# Minibinder variants against a Bacteroidota MarR-family regulator

The target is a DNA-binding transcriptional regulator of the MarR family, from Bacteroidota. Its binding site lies mainly along one helix, the following loop and the start of the next helix.

Target sequence: MKSNEFTIDYHLRSTWLAVQKMFNEQAAQFNSTMVMGFTLLSIDPKSGTPSTSLGPKMGIEPTSLSRTLKNLEERGLIARKPNPEDGRSVLIILTDEGLKMRDVSKQVVLKFNEAINEKITAEEMSIFLKVIQKVNSITSDKKLFNKNKEPQF

The starting design is a 69-residue minibinder with two helices: SRKEELERQFAVLIKKFTDTRLKLQRAEMQEAILGSSEEIRETIKALEEQLDVLFKQVREVQLDLIDEQ

Computed backbone of the complex, before any changes:
């Protein structure tokens, strides 16, 4: 009884959870997590990034981001500075150790994608990306559920 | 934009890389089926060298793409 295996949402969730598990296992070797690594990658290495931009950029909840930034700061990987462009936000910058860990995170992501490149043809990837773009368009269609709920008298 | 240019470069390089890998796989299968020869070994070595160059080029662009996210 595997009815969920034939739906797009089952496959997306299942595959993402597997990718998440893989990245967390690799990050654990450096006393880190996938979310910590992606946070470091999302920070501009030269100019830093406003804290208010990181949550939306990463697609994670503010409480999860706040906890992650606290952990990164406690580990000496980031620092907070006043944002000269917007006093209502802080600028998150990478320390020297943060830059090193960012490079580690980048190499882990690269290694995964190199393995993908070895197994998946350019044609297969092109088709996959077109499918994903269509799925994204469907999720953004505000009419998908509203029309089905209108009364028909 | 730099991201759009990197994406175009990646598309060209990854196609060359994957096409070259398929050629190598076919040559290796021919060797396994028909036996080794100087000609097939030279073909395999040339494809391996080409694949190594393409791998490094793909790696460089992909690293830059990861930074541009």
């Amino acid at each position: 009884m595997k009815s969920n295996e034939f739906t797009i949402d089952y496959h997306l969730r299942s595959t993402w959870l597997a990718v998440q598990k893989m990245f967390n296992e690799q990050a654990a070797q450096f006393n880190s997590t996938m979310v910590m690594g992606f946070t470091l990658l999302s920070i501009d290495p030269k100019s830093g990034t406003p804290s208010t931009s990181l949550g939306p950029k990463m697609g994670i909840e503010p409480t999860s981001l706040s906890r992650t930034l606290k952990n990164l700061e406690e580990r000496g990987l980031i620092a907070r500075k006043p944002n000269p462009e917007d006093g209502r936000s802080v600028l998150i910058i990478l320390t020297d150790e943060g830059l090193k860990m960012r490079d580690v995170s980048k190499q882990v992501v690269l290694k995964f994608n190199e393995a993908i490149n070895e197994k998946i043809t350019a044609e297969e990837m092109s088709i996959f990306l077109k499918v994903i773009q269509k799925v994204n368009s469907i999720t953004s269609d505000k009419k998908l559920f509203n029309k089905n709920k209108e009364p028909q008298f | 934009s730099r991201k759009e240019e990197l994406e175009r470069q990646f598309a060209v390089l990854i196609k060359k890389f994957t096409d070259t890998r398929l050629k190598l796989q076919r040559a290796e299968m021919q060797e396994a089926i028909l036996g080794s020869s100087e000609e097939i070994r030279e073909t395999i070595k040339a494809l391996e060298e080409q694949l190594d160059v393409l791998f490094k080029q793909v790696r460089e662009v992909q690293l830059d793409l990861i930074d541009e996210q």

Binder helix 1 sits against target residues N117 to T121, where helix gives way to loop, while binder helix 2 runs along the target helix from R102 to N117. All structures are computed, and every effect on binding is judged from a model's assessment of the predicted interface, not measured. Each round mutates the baseline, meaning the best design so far, which stays in place unless a variant outperforms it.

1. R59V+I66L changes two residues on binder helix 2. R59 forms a salt bridge with target E114 and touches L110, while I66 nestles among target L41, K106, V109 and L110. The pair underperforms the baseline in silico, with no reliable pose. Losing the charge or reshaping the hydrophobic contact could be responsible, but this round cannot separate them.

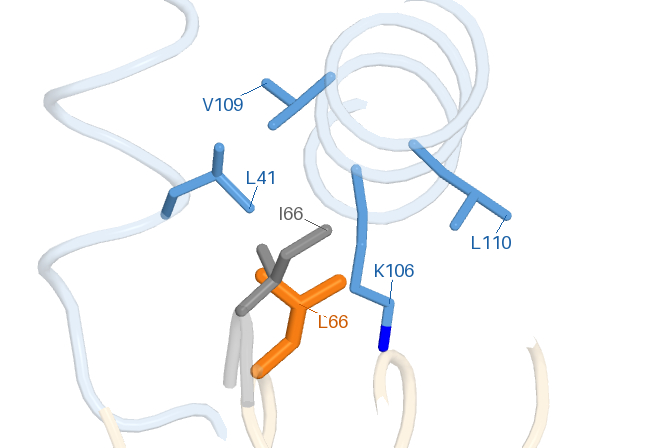
I66L is overlaid on the baseline pose near target L41, K106, V109 and L110, with the old side chain gray, the new one orange and target residues blue. Dashes in these pictures mark polar contacts in a single prediction; the text counts only contacts that most of the models share.

2. R21L, on binder helix 1, replaces an arginine that lies against target E118 and hydrogen-bonds to the backbone of N117 and E118. In silico, the variant underperforms. Its placement is uncertain, but leucine's side chain cannot donate hydrogen bonds, which probably matters at this end of the target helix.

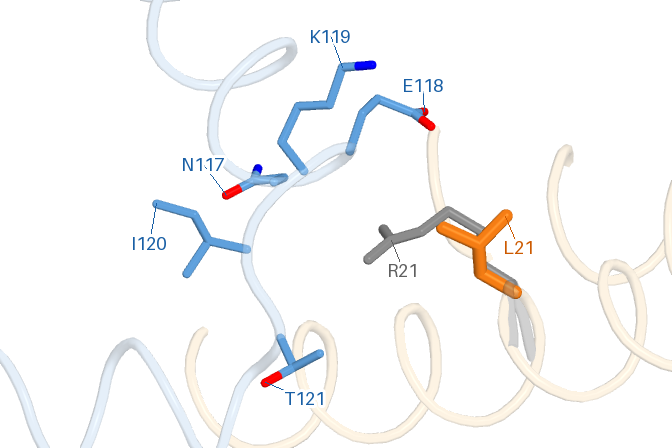
R21L is overlaid on the baseline pose beside target N117 through T121.

3. I14F+V58M alters one residue on each binder helix: I14 rests on target N117, and V58 only grazes it. This combination outperforms the baseline in silico, and both mutations carry forward. F14 reaches target N117, I120, T121, A122 and M125, M58 settles against N117, and binder R21 gains a hydrogen bond to the I120 backbone. Larger nonpolar side chains plausibly fill the interface better, though neither mutation can be credited alone.

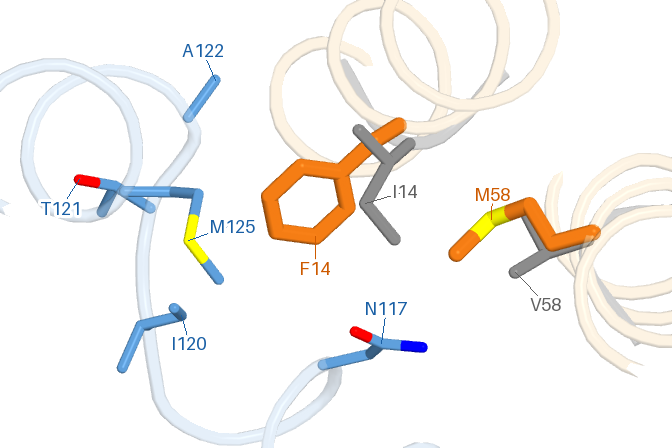
I14F+V58M is shown with target N117, I120, T121, A122 and M125.

4. T18R+D67E affects both ends of the interface. Binder T18 touches target T121, and binder D67 forms salt bridges with target R102 and K106. The variant underperforms by a wide margin in silico and has no dependable pose. Arginine may crowd the loop, or the longer glutamate may misplace its charge.

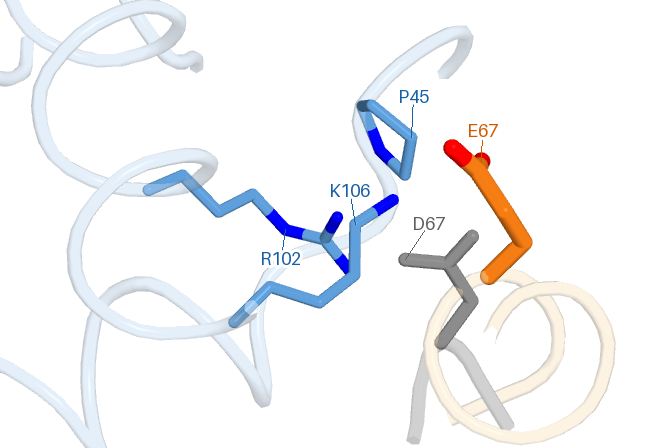
D67E is superimposed on the baseline pose near target R102 and K106.

5. Q62T shortens a helix 2 residue that contacts target L110 and hydrogen-bonds to N117. The variant roughly matches the baseline in silico, so Q62 stays. T62 keeps the L110 contact without the hydrogen bond, suggesting that this bond contributes little.

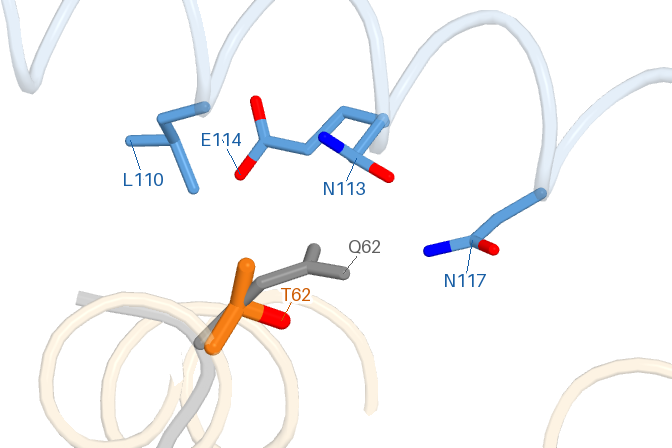
Q62T appears with target L110, N113, E114 and N117.

6. R21M removes the arginine that now hydrogen-bonds to the target backbone at N117 and I120 and leans on E118. It underperforms heavily in silico, and no trustworthy pose emerges. Methionine is long and flexible but lacks the guanidinium group, so reach alone seems insufficient here.

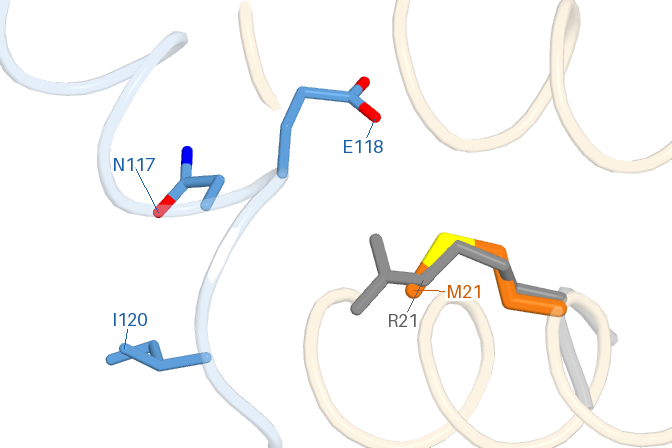
R21M is laid onto the baseline pose near target N117, E118 and I120.

7. L63F+I66E changes neighbours on helix 2. Both old residues contact target K106 and L110, and I66 also meets L41 and V109. In silico, the pair greatly underperforms and cannot be placed with confidence. A carboxylate in a largely hydrophobic patch is a likely cost, although phenylalanine's bulk may contribute.

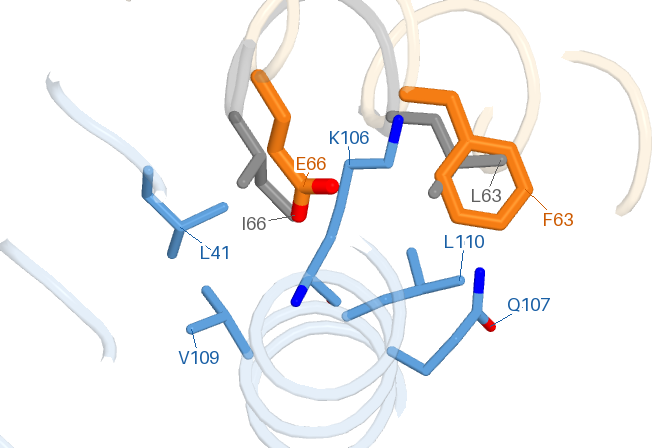
L63F+I66E is overlaid on the baseline pose by target L41, K106, V109 and L110.

8. F10R puts a charge on helix 1, where phenylalanine just brushes target N117. The result underperforms sharply in silico. R10 makes no consistent target contact, and losing so faint a touch does not explain the drop. F10 may instead support the binder's own fold.

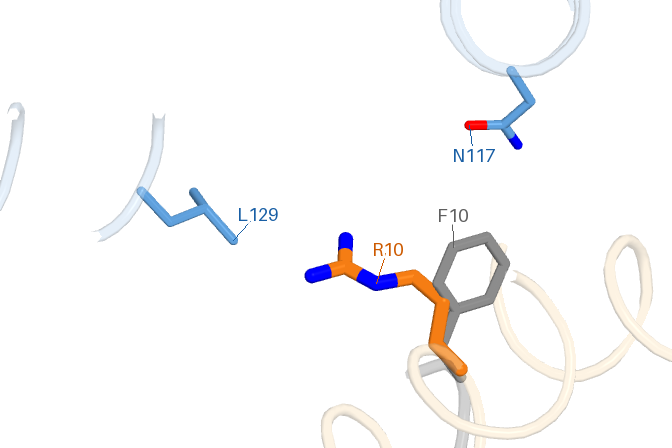
F10R is shown with target N117 and L129.

9. T18I swaps the threonine resting on target T121 for a larger, nonpolar residue. In silico it underperforms by a large margin, leaving the pose unresolved. Both side chains are beta-branched, so the lost hydroxyl or the added bulk beside the loop is the probable cause.

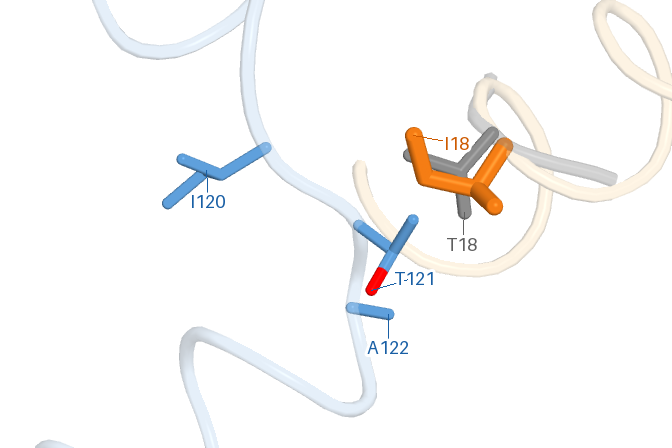
T18I is superimposed on the baseline pose beside target I120, T121 and A122.

10. R59D reverses the charge of the residue that pairs with target E114 and touches L110. The mutation strongly underperforms in silico. No reliable pose is available, but aspartate would be expected to repel E114 and offer little packing against L110.

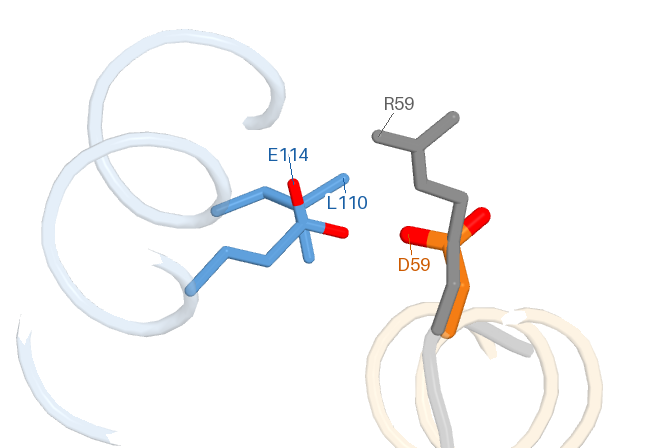
R59D is laid onto the baseline pose near target L110 and E114.

11. R59K puts a different positive side chain in place of the arginine that engages target E114 and L110. This variant underperforms the baseline in silico. K59 still touches L110, but the salt bridge is gone, which suggests that pairing with E114 depends on arginine's reach or geometry as well as its charge.

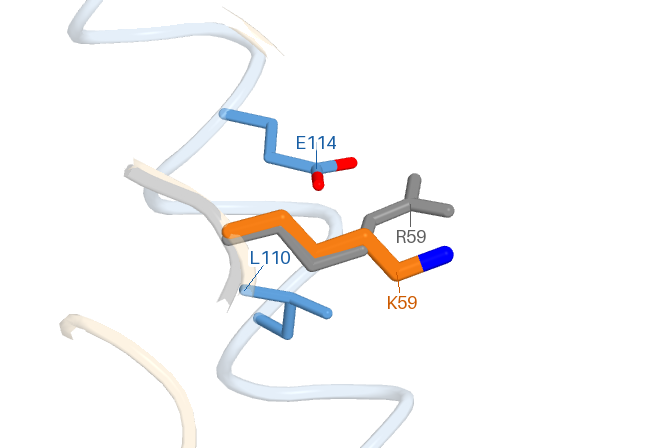
R59K appears beside target L110 and E114.

12. F10Y adds a hydroxyl to the ring that lightly touches target N117. In silico, tyrosine underperforms phenylalanine. Y10 gains a hydrogen bond to N117, so the contacts do not account for the outcome. The position may simply prefer a wholly nonpolar side chain.

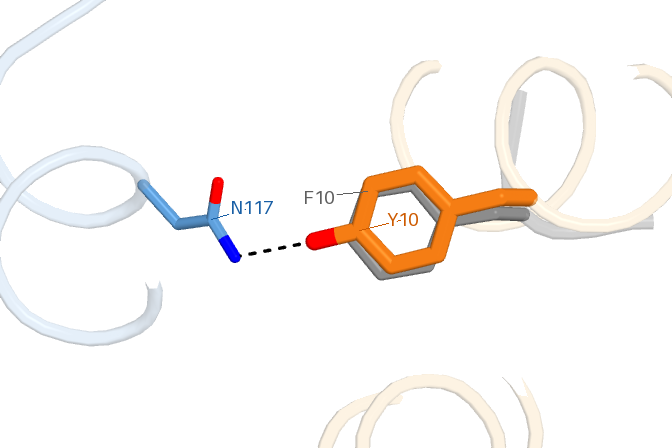
F10Y is shown next to target N117.

13. I66T places a smaller, polar residue where isoleucine meets target L41, K106, V109 and L110. It underperforms severely in silico, with an uncertain pose. This single mutation points to a need for hydrophobic packing at position 66, consistent with round 7.

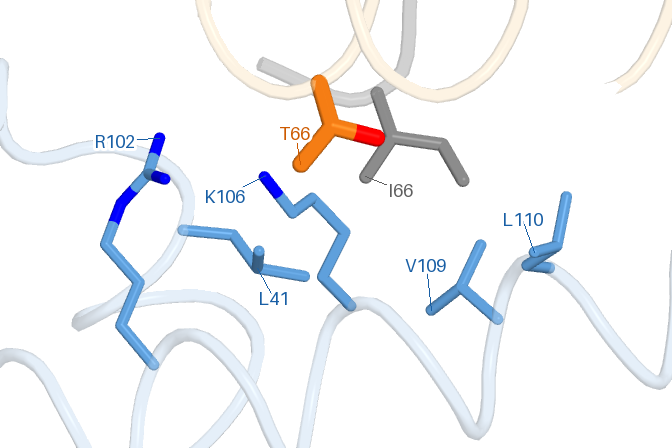
I66T is overlaid on the baseline pose among target L41, K106, V109 and L110.

14. L63S places a smaller, polar residue where leucine lies against target K106 and L110. The variant outperforms in silico and becomes the baseline. S63 hydrogen-bonds to K106 while retaining contact with L110, and binder T18 gains a hydrogen bond to the target A122 backbone. A hydroxyl may suit the lysine at the patch's edge better than leucine does, and a small shift in docking may also help.

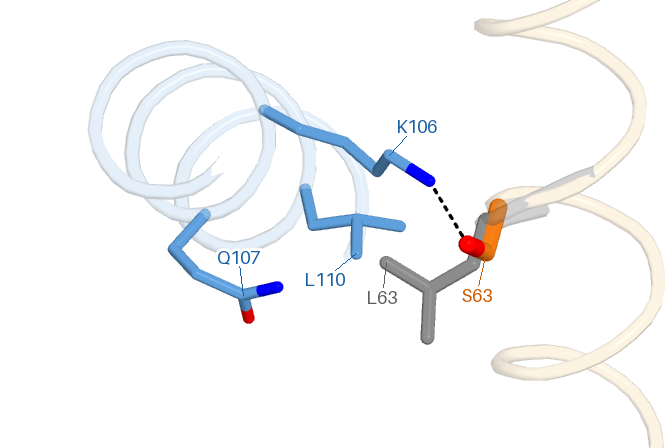
L63S appears with target K106, Q107 and L110.

15. R21I replaces the arginine that, in this baseline, hydrogen-bonds to the target N117 backbone and contacts E118. In silico, the variant underperforms by far. I21 holds no stable contact with the target. With leucine and methionine also faring poorly, the backbone hydrogen bonding looks like the missing ingredient.

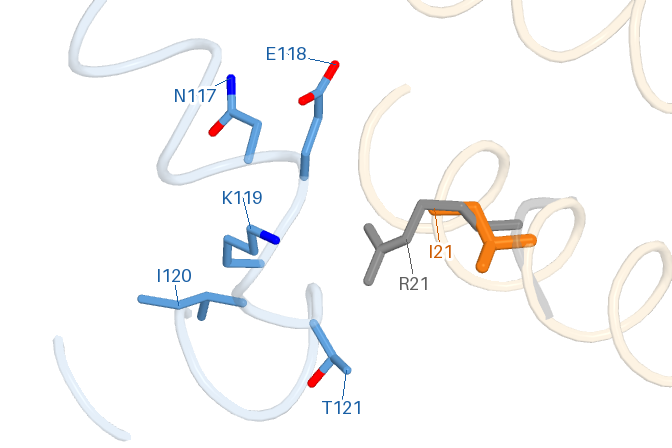
R21I is shown beside target N117 through T121.

16. T18Q lengthens the residue that touches target T121 and hydrogen-bonds to the A122 backbone. The mutation underperforms in silico. Q18 keeps the T121 contact but bonds to the backbone of N117 and I120 instead, while binder R21 loses its bond to N117. Glutamine appears to compete with R21, another sign that larger side chains fit poorly here.

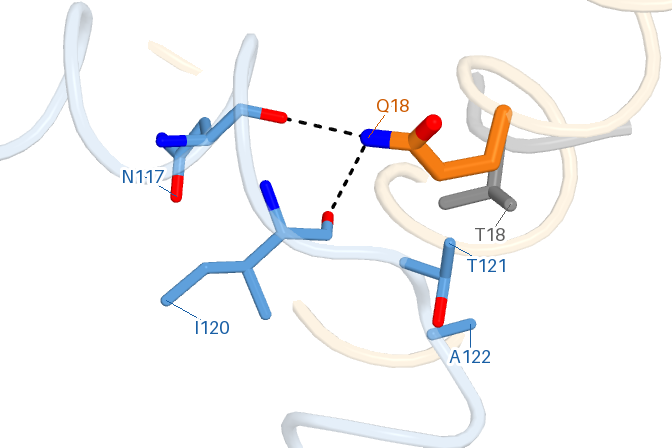
T18Q appears with target N117, I120, T121 and A122.

17. F55R puts a charge on helix 2, where phenylalanine rests against target E114. It outperforms the baseline in silico and is kept. R55 forms a salt bridge with target E118, while binder Q62 stops packing against target L110 and N113. A positive side chain probably complements this acidic stretch better than an aromatic ring.

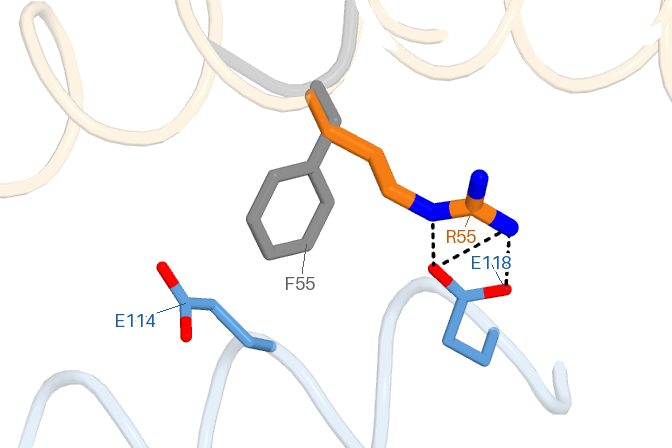
F55R is shown with target E114 and E118.

The best design overall is the round 17 variant, I14F+F55R+V58M+L63S. It far outperforms the starting design in silico, and its interface is predicted with confidence.

Final sequence: SRKEELERQFAVLFKKFTDTRLKLQRAEMQEAILGSSEEIRETIKALEEQLDVLRKQMREVQSDLIDEQ

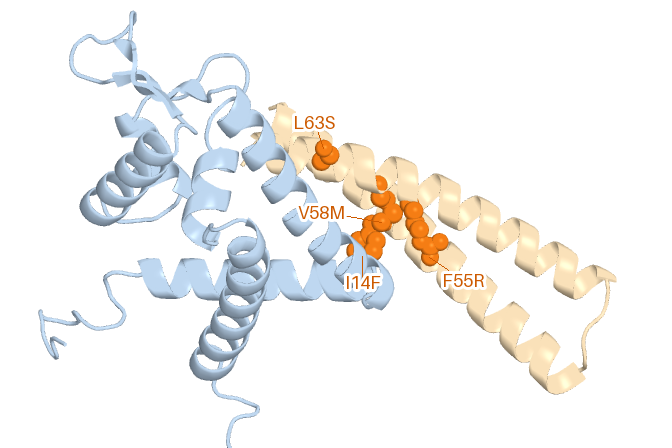
The final complex shows the target in pale blue and the binder in pale orange, with side chains that differ from the start as orange spheres.

## What the predictions favor

Around the target's helix end and loop, from N117 to M125, the predictions favor a binder with R21 donating hydrogen bonds to the backbone and a small, polar T18 beside target T121 and A122. They also favor the large nonpolar pair F14 and M58, tested only together.

Along the target helix, the favored side chains follow the surface chemistry. Binder R55 and R59 pair with acidic E118 and E114, respectively. Binder I66 covers the hydrophobic patch of L41, V109 and L110, with S63 hydrogen-bonding to target K106 at its edge. Binder D67 meets basic R102 and K106, though it is never mutated alone. Binder position 62 accepts either glutamine or threonine.

On the binder, the predictions argue against nonpolar residues at 21, larger ones at 18, polar or charged ones at 66, and replacing R59, even with lysine. F10 is also best retained despite its minimal target contact. An added hydrogen bond does not by itself improve predicted binding, particularly when it displaces one already there.